# Minibinder variants against a bacterial winged helix-turn-helix regulator

The target is a winged helix-turn-helix transcriptional regulator from bacteria.

Target sequence: MRQVLTIAKAIGDESRARALLALRSGELCLCQIIDLLELSPSTVSKHMDVLQQAGLVERRKEGRWHYFRLANHQAAPVVRRAIKWVLESLQDEPVVIGDAKKLCCVRRKDPRELSVCYKG

Starting binder: GNEEDEELEFYLYLVIRIEISFIADSIIKEIGINASEEEIRKDLRKMYPDLSERKFEALLERVLKKIRERR

Folding the sequences together gives this model.
């Protein structure tokens, strides 16, 4: 019961759902997610912590850069099903389509030029 | 393995519908519609530097097809 409720709370936010959808095409650094969502660094960092604690995303650190990706095939089945459900259910939302277009520009930016990456 | 094939199929399903067109448009704007396959590969790897070789080649195949269709 607890795991399902934690997952449901994690995906029950528009900004967190957008972050999940953005990760479908590959990993992003924290600064790229901040640039995409146009929220404060602390707000986005908190959102990514919530997604990670729910098991929906995985974090890796390279130097001082934090990278996020969707949980992979080794995640619990309930986590994998939740990710698939959210991505498939929201893929046609206008905001998600707009994010997909912006991601082409966001992915071309050097993470070092995005001034907020290290501390959120 | 079977799980890697499922992951690739899921990636292609989600990416191909919407993002391929935007990726192709972005590449055409950046390096031109008549860019060589090698130039397109280099630009695409810049956008996805950490994508696995298997996913990258699958993405590149779709991007090349989309660009050629617009010529």
């Amino acid at each position: 019961m607890r795991q399902v409720l934690t997952i449901a709370k994690a995906i029950g936010d528009e900004s967190r759902a957008r972050a999940l959808l953005a990760l479908r095409s590959g990993e992003l650094c924290l600064c790229q997610i901040i640039d995409l969502l146009e929220l404060s660094p602390s707000t986005v960092s908190k959102h990514m912590d919530v997604l990670q604690q729910a098991g929906l995303v995985e974090r890796r650190k390279e130097g001082r850069w934090h990278y996020f990706r969707l949980a992979n095939h080794q995640a619990a089945p309930v986590v994998r099903r939740a990710i698939k459900w959210v991505l498939e259910s929201l893929q046609d939302e206008p905001v998600v389509i707009g994010d997909a277009k912006k991601l082409c520009c966001v992915r071309r930016k050097d993470p070092r030029e995005l001034s907020v990456c290290y501390k959120g | 393995g079977n799980e890697e094939d499922e992951e690739l199929e899921f990636y292609l399903y989600l990416v191909i519908r919407i993002e391929i067109s935007f990726i192709a448009d972005s590449i055409i704007k950046e390096i031109g519609i008549n860019a060589s396959e090698e130039e397109i590969r280099k630009d695409l790897r810049k956008m996805y530097p950490d994508l696995s070789e298997r996913k990258f080649e699958a993405l590149l195949e779709r991007v090349l097809k989309k660009i050629r269709e617009r010529r």

All structures and binding outcomes described here come from a model, and none has been measured.

1. Phe22Ser changes a residue in the binder's second helix that rests against target Ile97, Ala100 and Lys101. The variant is predicted to bind more weakly than the starting design, which remains the running best. Serine only grazes target Ala100, Lys101 and Cys104, and binder Ile18 now meets target Arg24. The small polar side chain probably cannot cover the nonpolar surface that the ring buries.

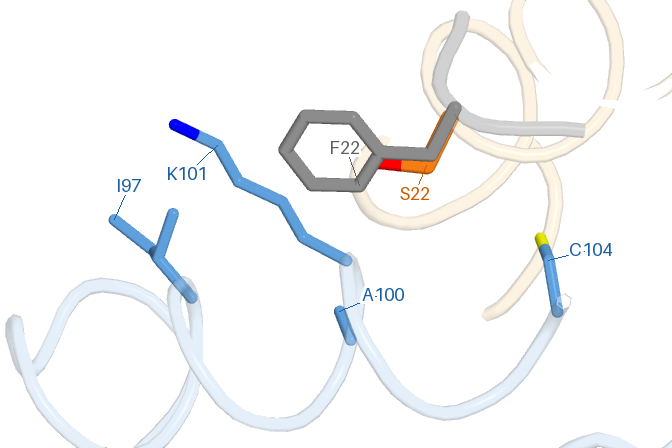
Phe22Ser beside target Ile97, Ala100, Lys101 and Cys104, with the old side chain gray, the new one orange and target residues blue. Throughout, dashed lines are the polar contacts of just the one model drawn; the text follows the consensus of the predictions, so the two can differ.

2. Asp25Glu lengthens a second-helix side chain that has no lasting contact with the target. Predicted binding is about the same, and the swap is not kept. Glutamate carries the same charge and also finds no partner.

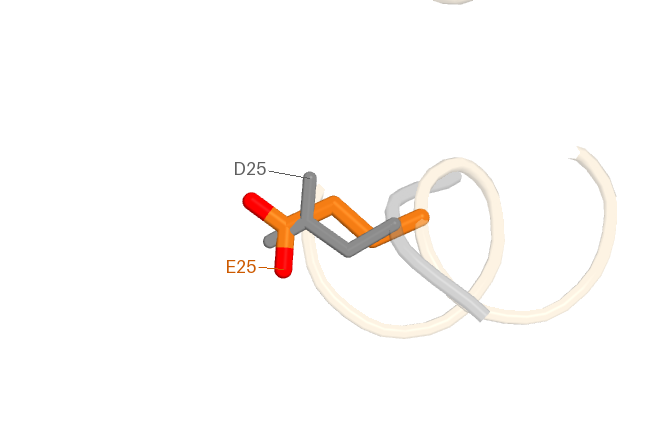
Asp25Glu, with no target residue near enough to draw.

3. Glu3Asp+Phe22Leu+Glu30Gln alters three contacts: binder Glu3 in the first helix touches target His73, Phe22 covers the patch around target Ile97, and Glu30 in the second helix lies against target Arg108. The variant scores far below the running best. The model cannot place it reliably. Losing the aromatic ring may contribute, as with serine, but the three effects cannot be separated.

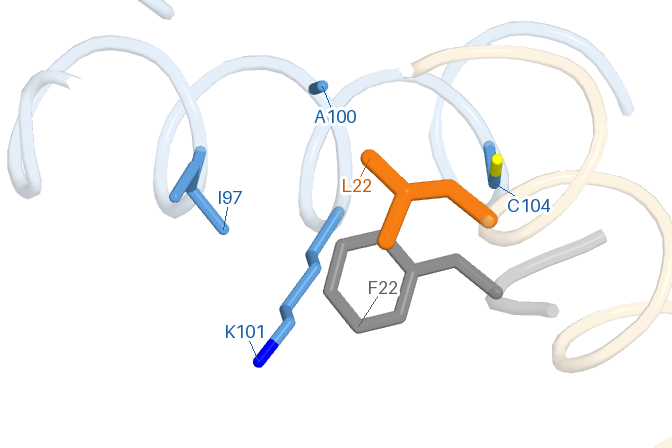
Phe22Leu with target Ile97, Ala100, Lys101 and Cys104.

4. Tyr13Leu+Val15His+Asp50Arg changes the first helix and two loops. Binder Tyr13 touches target Glu88, Val15 touches target Ser25, and Asp50 forms a salt bridge with target Arg60 while lying against the like-charged target Glu27. The combination is computed to be unfavorable. Leu13 loses hold of the target and His15 just brushes target Arg24, while Arg50 pairs with target Glu62 but sits against the positive Arg60. Binder Phe10 and Arg17 also let go of target Leu87 and Gln91, respectively. These losses plausibly outweigh the new salt bridge.

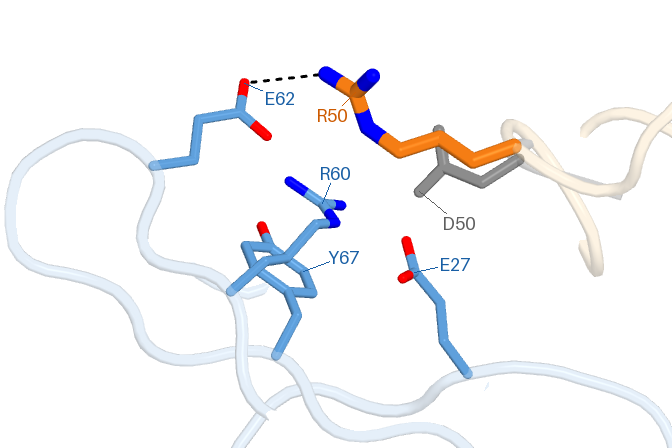
Asp50Arg among target Glu27, Arg60, Glu62 and Tyr67.

5. Arg17Asp+Glu19Lys reverses two charges in the second helix. Binder Arg17 has a salt bridge to target Asp92 and a hydrogen bond to target Gln91, and Glu19 has the same kinds of bond to target Arg24 and Ser25. By the model, the variant is far less likely to bind. No dependable complex emerges, probably because both swaps put like charges where opposite ones were paired.

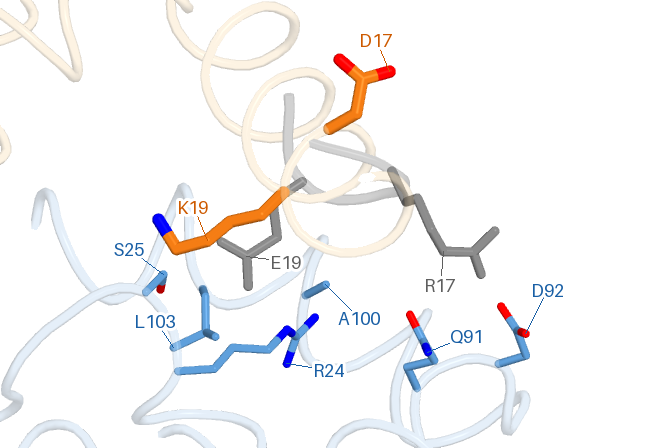
Arg17Asp+Glu19Lys overlaid on the earlier pose, near target Arg24, Ser25, Gln91 and Asp92.

6. Glu57Asp shortens a fourth-helix residue that does not engage the target. The variant scores about level with the running best and is set aside. Aspartate makes no stable contact either, which fits a conservative change outside the interface.

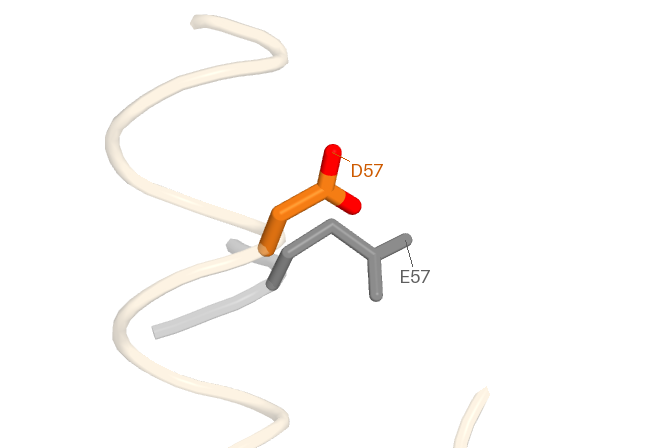
Glu57Asp, with no target residue within drawing range.

7. Glu3Asp+Met47Phe+Tyr48Phe shortens the residue on target His73 and changes two neighbors: Met47, in the third helix against target Cys104 and Arg108, and Tyr48, in the next loop against target Ser25 and Arg107. Predicted binding is much weaker. The binder's placement becomes uncertain. A rigid ring may fit poorly where flexible methionine sits, though either other swap could be responsible.

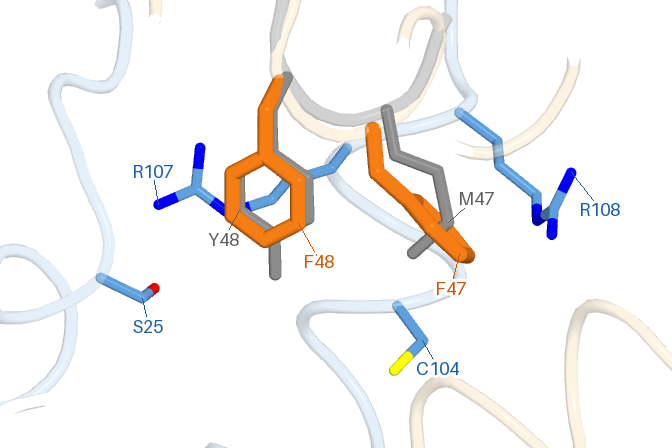
Met47Phe+Tyr48Phe on the earlier pose, with target Ser25, Cys104, Arg107 and Arg108.

8. Ile16Thr+Glu38Lys changes the loop after the first helix and a third-helix position, neither in steady contact with the target. The variant is predicted to bind more tightly and becomes the running best, so both swaps carry forward. Thr16 lightly touches target Arg24 and Gln91, while Lys38 has no partner. Binder Glu3 gains a backbone hydrogen bond to target His73, which binder Glu7 now also touches. Phe10 trades target Leu87 for Arg80, and Arg17 releases target Gln91 and Asp92. The first helix may be settling into a better position, but neither swap can be credited alone.

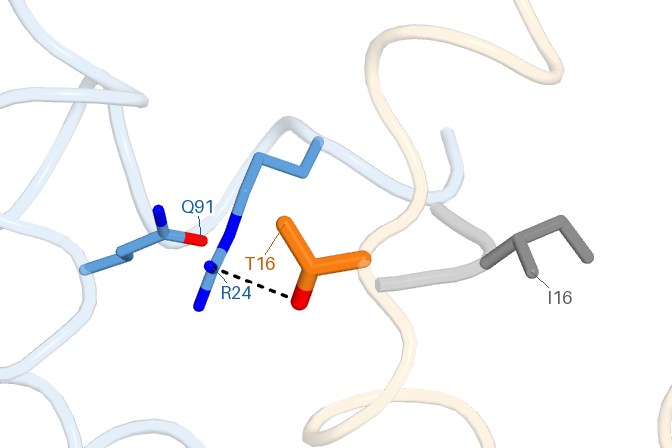
Ile16Thr near target Arg24 and Gln91, with the old binder overlaid on the new pose.

9. Ser26Val replaces a second-helix serine that nestles against target Cys104 and hydrogen-bonds to target Arg108. This single swap is computed to be strongly unfavorable. The model finds no convincing bound arrangement. Valine lacks the hydroxyl and adds a branch, so it likely both loses a hydrogen bond and crowds the site.

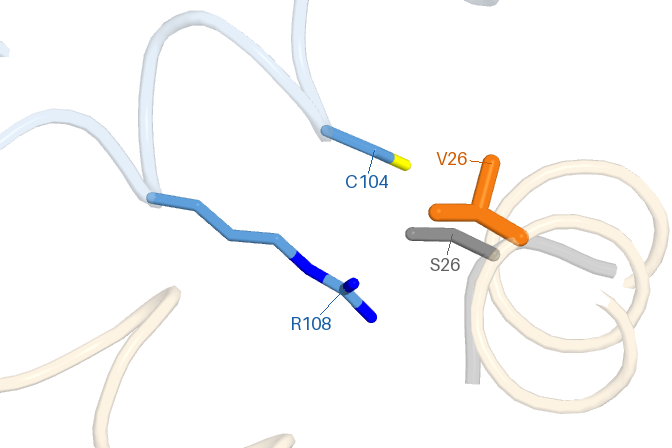
Ser26Val beside target Cys104 and Arg108.

10. Ile23Gly+Asp43Leu replaces a second-helix residue that skims target Cys104 and a third-helix residue salt-bridged to target Arg108. The pair scores far below the running best. Its contacts cannot be read with confidence, but leucine cannot keep the salt bridge, and glycine may destabilize the helix.

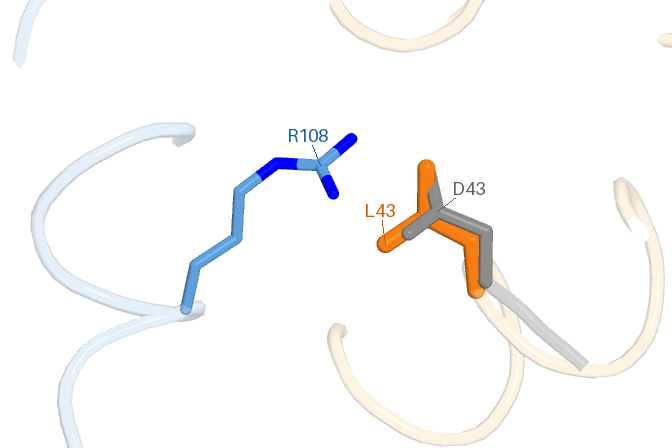
Asp43Leu superimposed on the earlier pose, next to target Arg108.

11. Glu7Pro+Glu19Pro changes two helical glutamates, the first touching target His73 and the second paired with target Arg24. The model rates binding as much less likely. It gives no trustworthy pose. Proline removes the charge and lacks the backbone hydrogen used in helical bonding, so both the contacts and the fold may suffer.

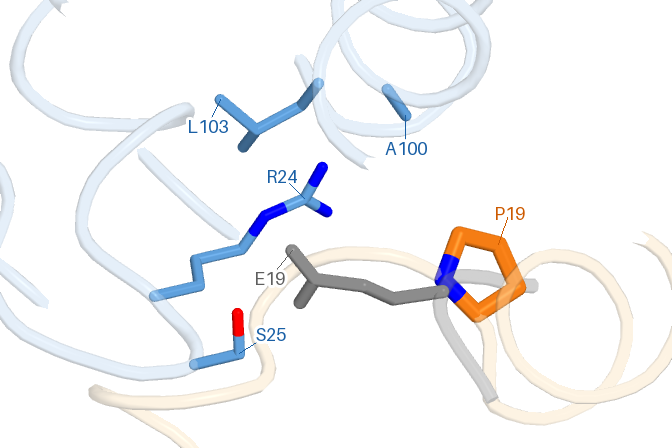
Glu19Pro on the earlier pose, with target Arg24, Ser25, Ala100 and Leu103.

12. Phe10Glu+Met47Asp+Asp50His spans the interface. Binder Phe10 lies among target Asn72, His73, Arg80 and Lys84, Met47 covers target Cys104 and Arg108, and Asp50 pairs with target Arg60. The variant is predicted to bind far more weakly. It has no well-defined position on the target. Burying carboxylates in place of two nonpolar side chains is probably costly, even near positive residues.

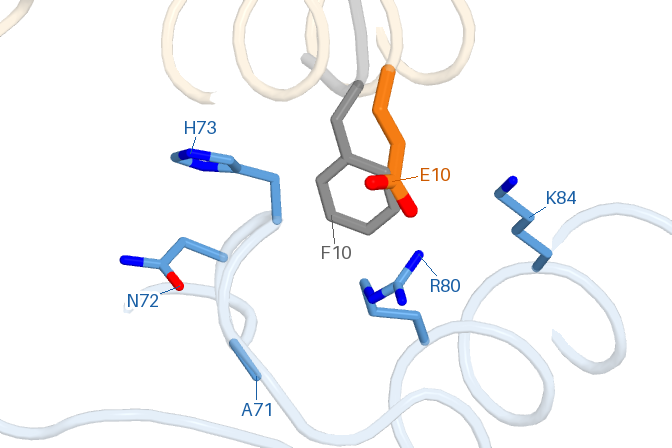
Phe10Glu overlaid on the earlier pose, among target Asn72, His73, Arg80 and Lys84.

13. Asp25Glu returns, now in the binder carrying Thr16 and Lys38, where Asp25 still has no target partner. Predicted binding is stronger, and the swap joins the running best. Glu25 makes no lasting contact, so the contacts explain neither the gain nor the difference from variant 2.

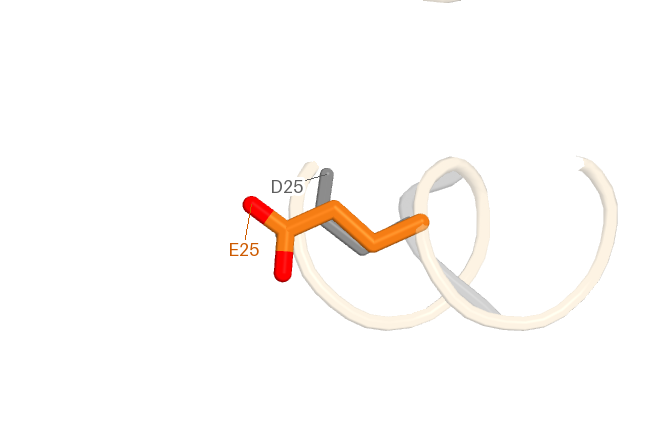
Asp25Glu, with no target residue close enough to show.

14. Tyr13Ala+Leu14Ile+Asp43Ala changes the first and third helices. Binder Tyr13 now lies along target Lys84, Leu87 and Glu88, hydrogen-bonding to the last. Leu14 meets target Ile83 and Leu87, and Asp43 pairs with target Arg108. The set is computed to be highly unfavorable. No reliable complex is modelled. The alanines remove a broad ring contact and a salt bridge, either of which could account for the drop, as could isoleucine's different branching.

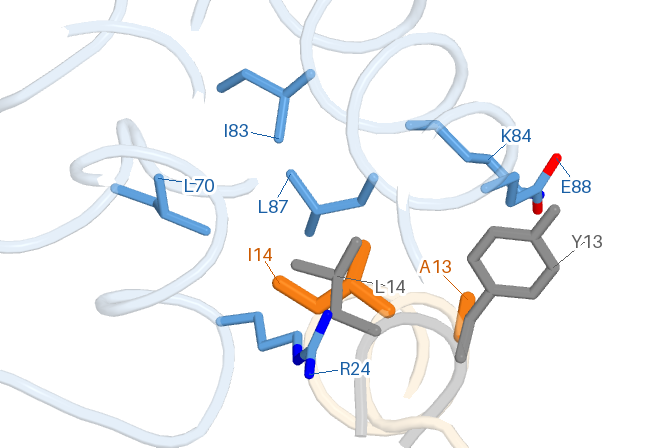
Tyr13Ala+Leu14Ile facing target Ile83, Lys84, Leu87 and Glu88.

15. Glu7Ser+Tyr13Met+Tyr48Ser replaces residues that hydrogen-bond to target His73, Glu88 and Ser25, respectively, with Tyr48 also resting on target Gly26 and Arg107. Binding is far less likely, by the model. The docking is too uncertain to interpret, though the serines are probably too short to reach the same partners, and methionine has no hydroxyl.

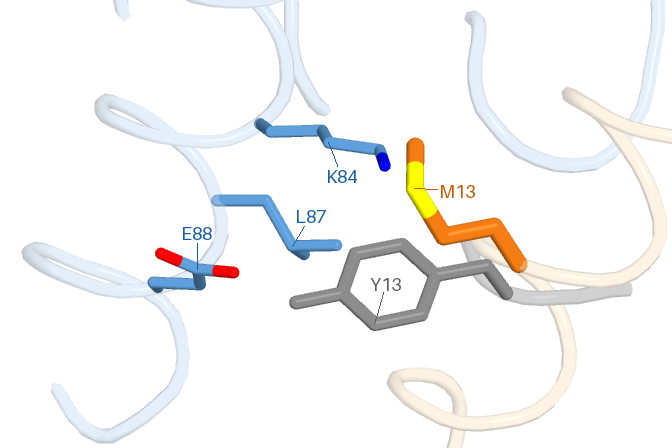
Tyr13Met superimposed on the earlier pose, with target Lys84, Leu87 and Glu88.

16. Glu3Tyr+Ile23Asn changes one residue that contacts target His73 and another that only brushes target Cys104. This variant scores far below the running best. The model cannot settle on a placement. The slight contact of Ile23 explains little, so it may instead support the binder's own fold, or tyrosine may be too bulky at position 3.

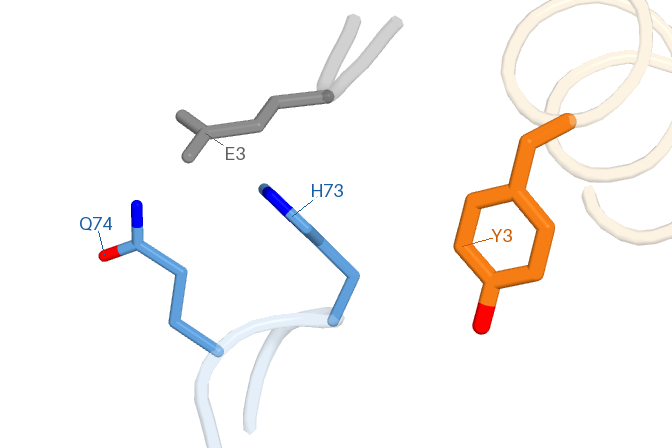
Glu3Tyr on the earlier pose, beside target His73 and Gln74.

17. Arg17Glu+Asp50Asn+Glu57Asp changes two residues with no steady contact in the running best, along with Asp50, which pairs with target Arg60 but sits near the negative target Glu27 and Glu62. The variant is computed to be favorable and becomes the running best. Asn50 gives up the salt bridge and hydrogen-bonds to target Glu27, while Glu17 and Asp57 have no partners. Relief of charge repulsion is a plausible reason, although Asp50Asn is never tested alone, and variants 4 and 12 also remove this charge amid other swaps and score lower.

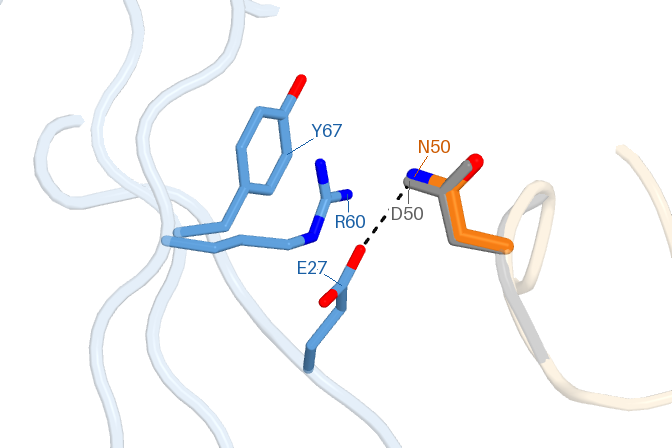
Asp50Asn with target Glu27, Arg60 and Tyr67.

The best design overall is variant 17, which carries Ile16Thr+Arg17Glu+Asp25Glu+Glu38Lys+Asp50Asn+Glu57Asp. It is predicted to bind far more tightly than the starting design, and its interface is modelled with confidence.

Final binder: GNEEDEELEFYLYLVTEIEISFIAESIIKEIGINASEKEIRKDLRKMYPNLSERKFDALLERVLKKIRERR

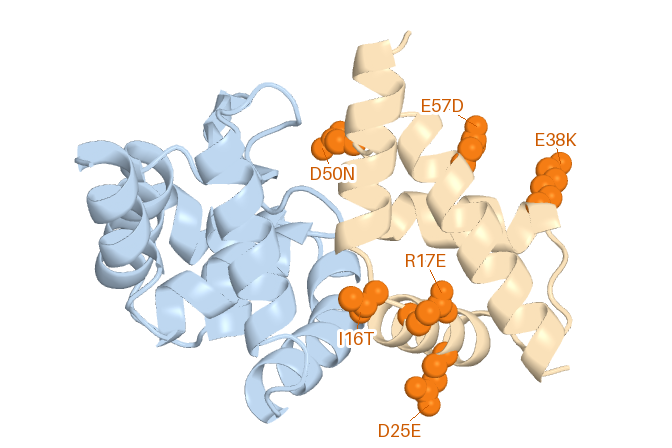
The final complex, with the target pale blue, the binder pale orange and side chains that differ from the start as orange spheres.

The predictions favor a binder that keeps its large nonpolar and aromatic contacts. In the first helix, Phe10, Tyr13 and Leu14 cover the target helix from Arg80 to Glu88, while Glu3 and Glu7 hold target His73. Binder Tyr11, Val15 and Tyr48 gather around target Ser25, and acidic Glu19 pairs with target Arg24. Phe22 covers target Ile97, Ala100 and Lys101, and binder Ser26, Glu30, Asp43 and Met47 surround target Arg108. Single swaps support a large nonpolar side chain at position 22 and a small hydrogen-bonding one at 26, whereas the other preferences rest on combined swaps or modelled contacts. A neutral amide at position 50 appears to suit the mixed charges of target Glu27, Arg60 and Glu62.

The predictions disfavor variants that shrink the aromatic residues, put charges at nonpolar contacts, break the salt bridges to target Arg24 or Arg108, or place proline or glycine in the helices. The computed gains come from swaps at the edge of the interface or outside it, with the central side chains left in place.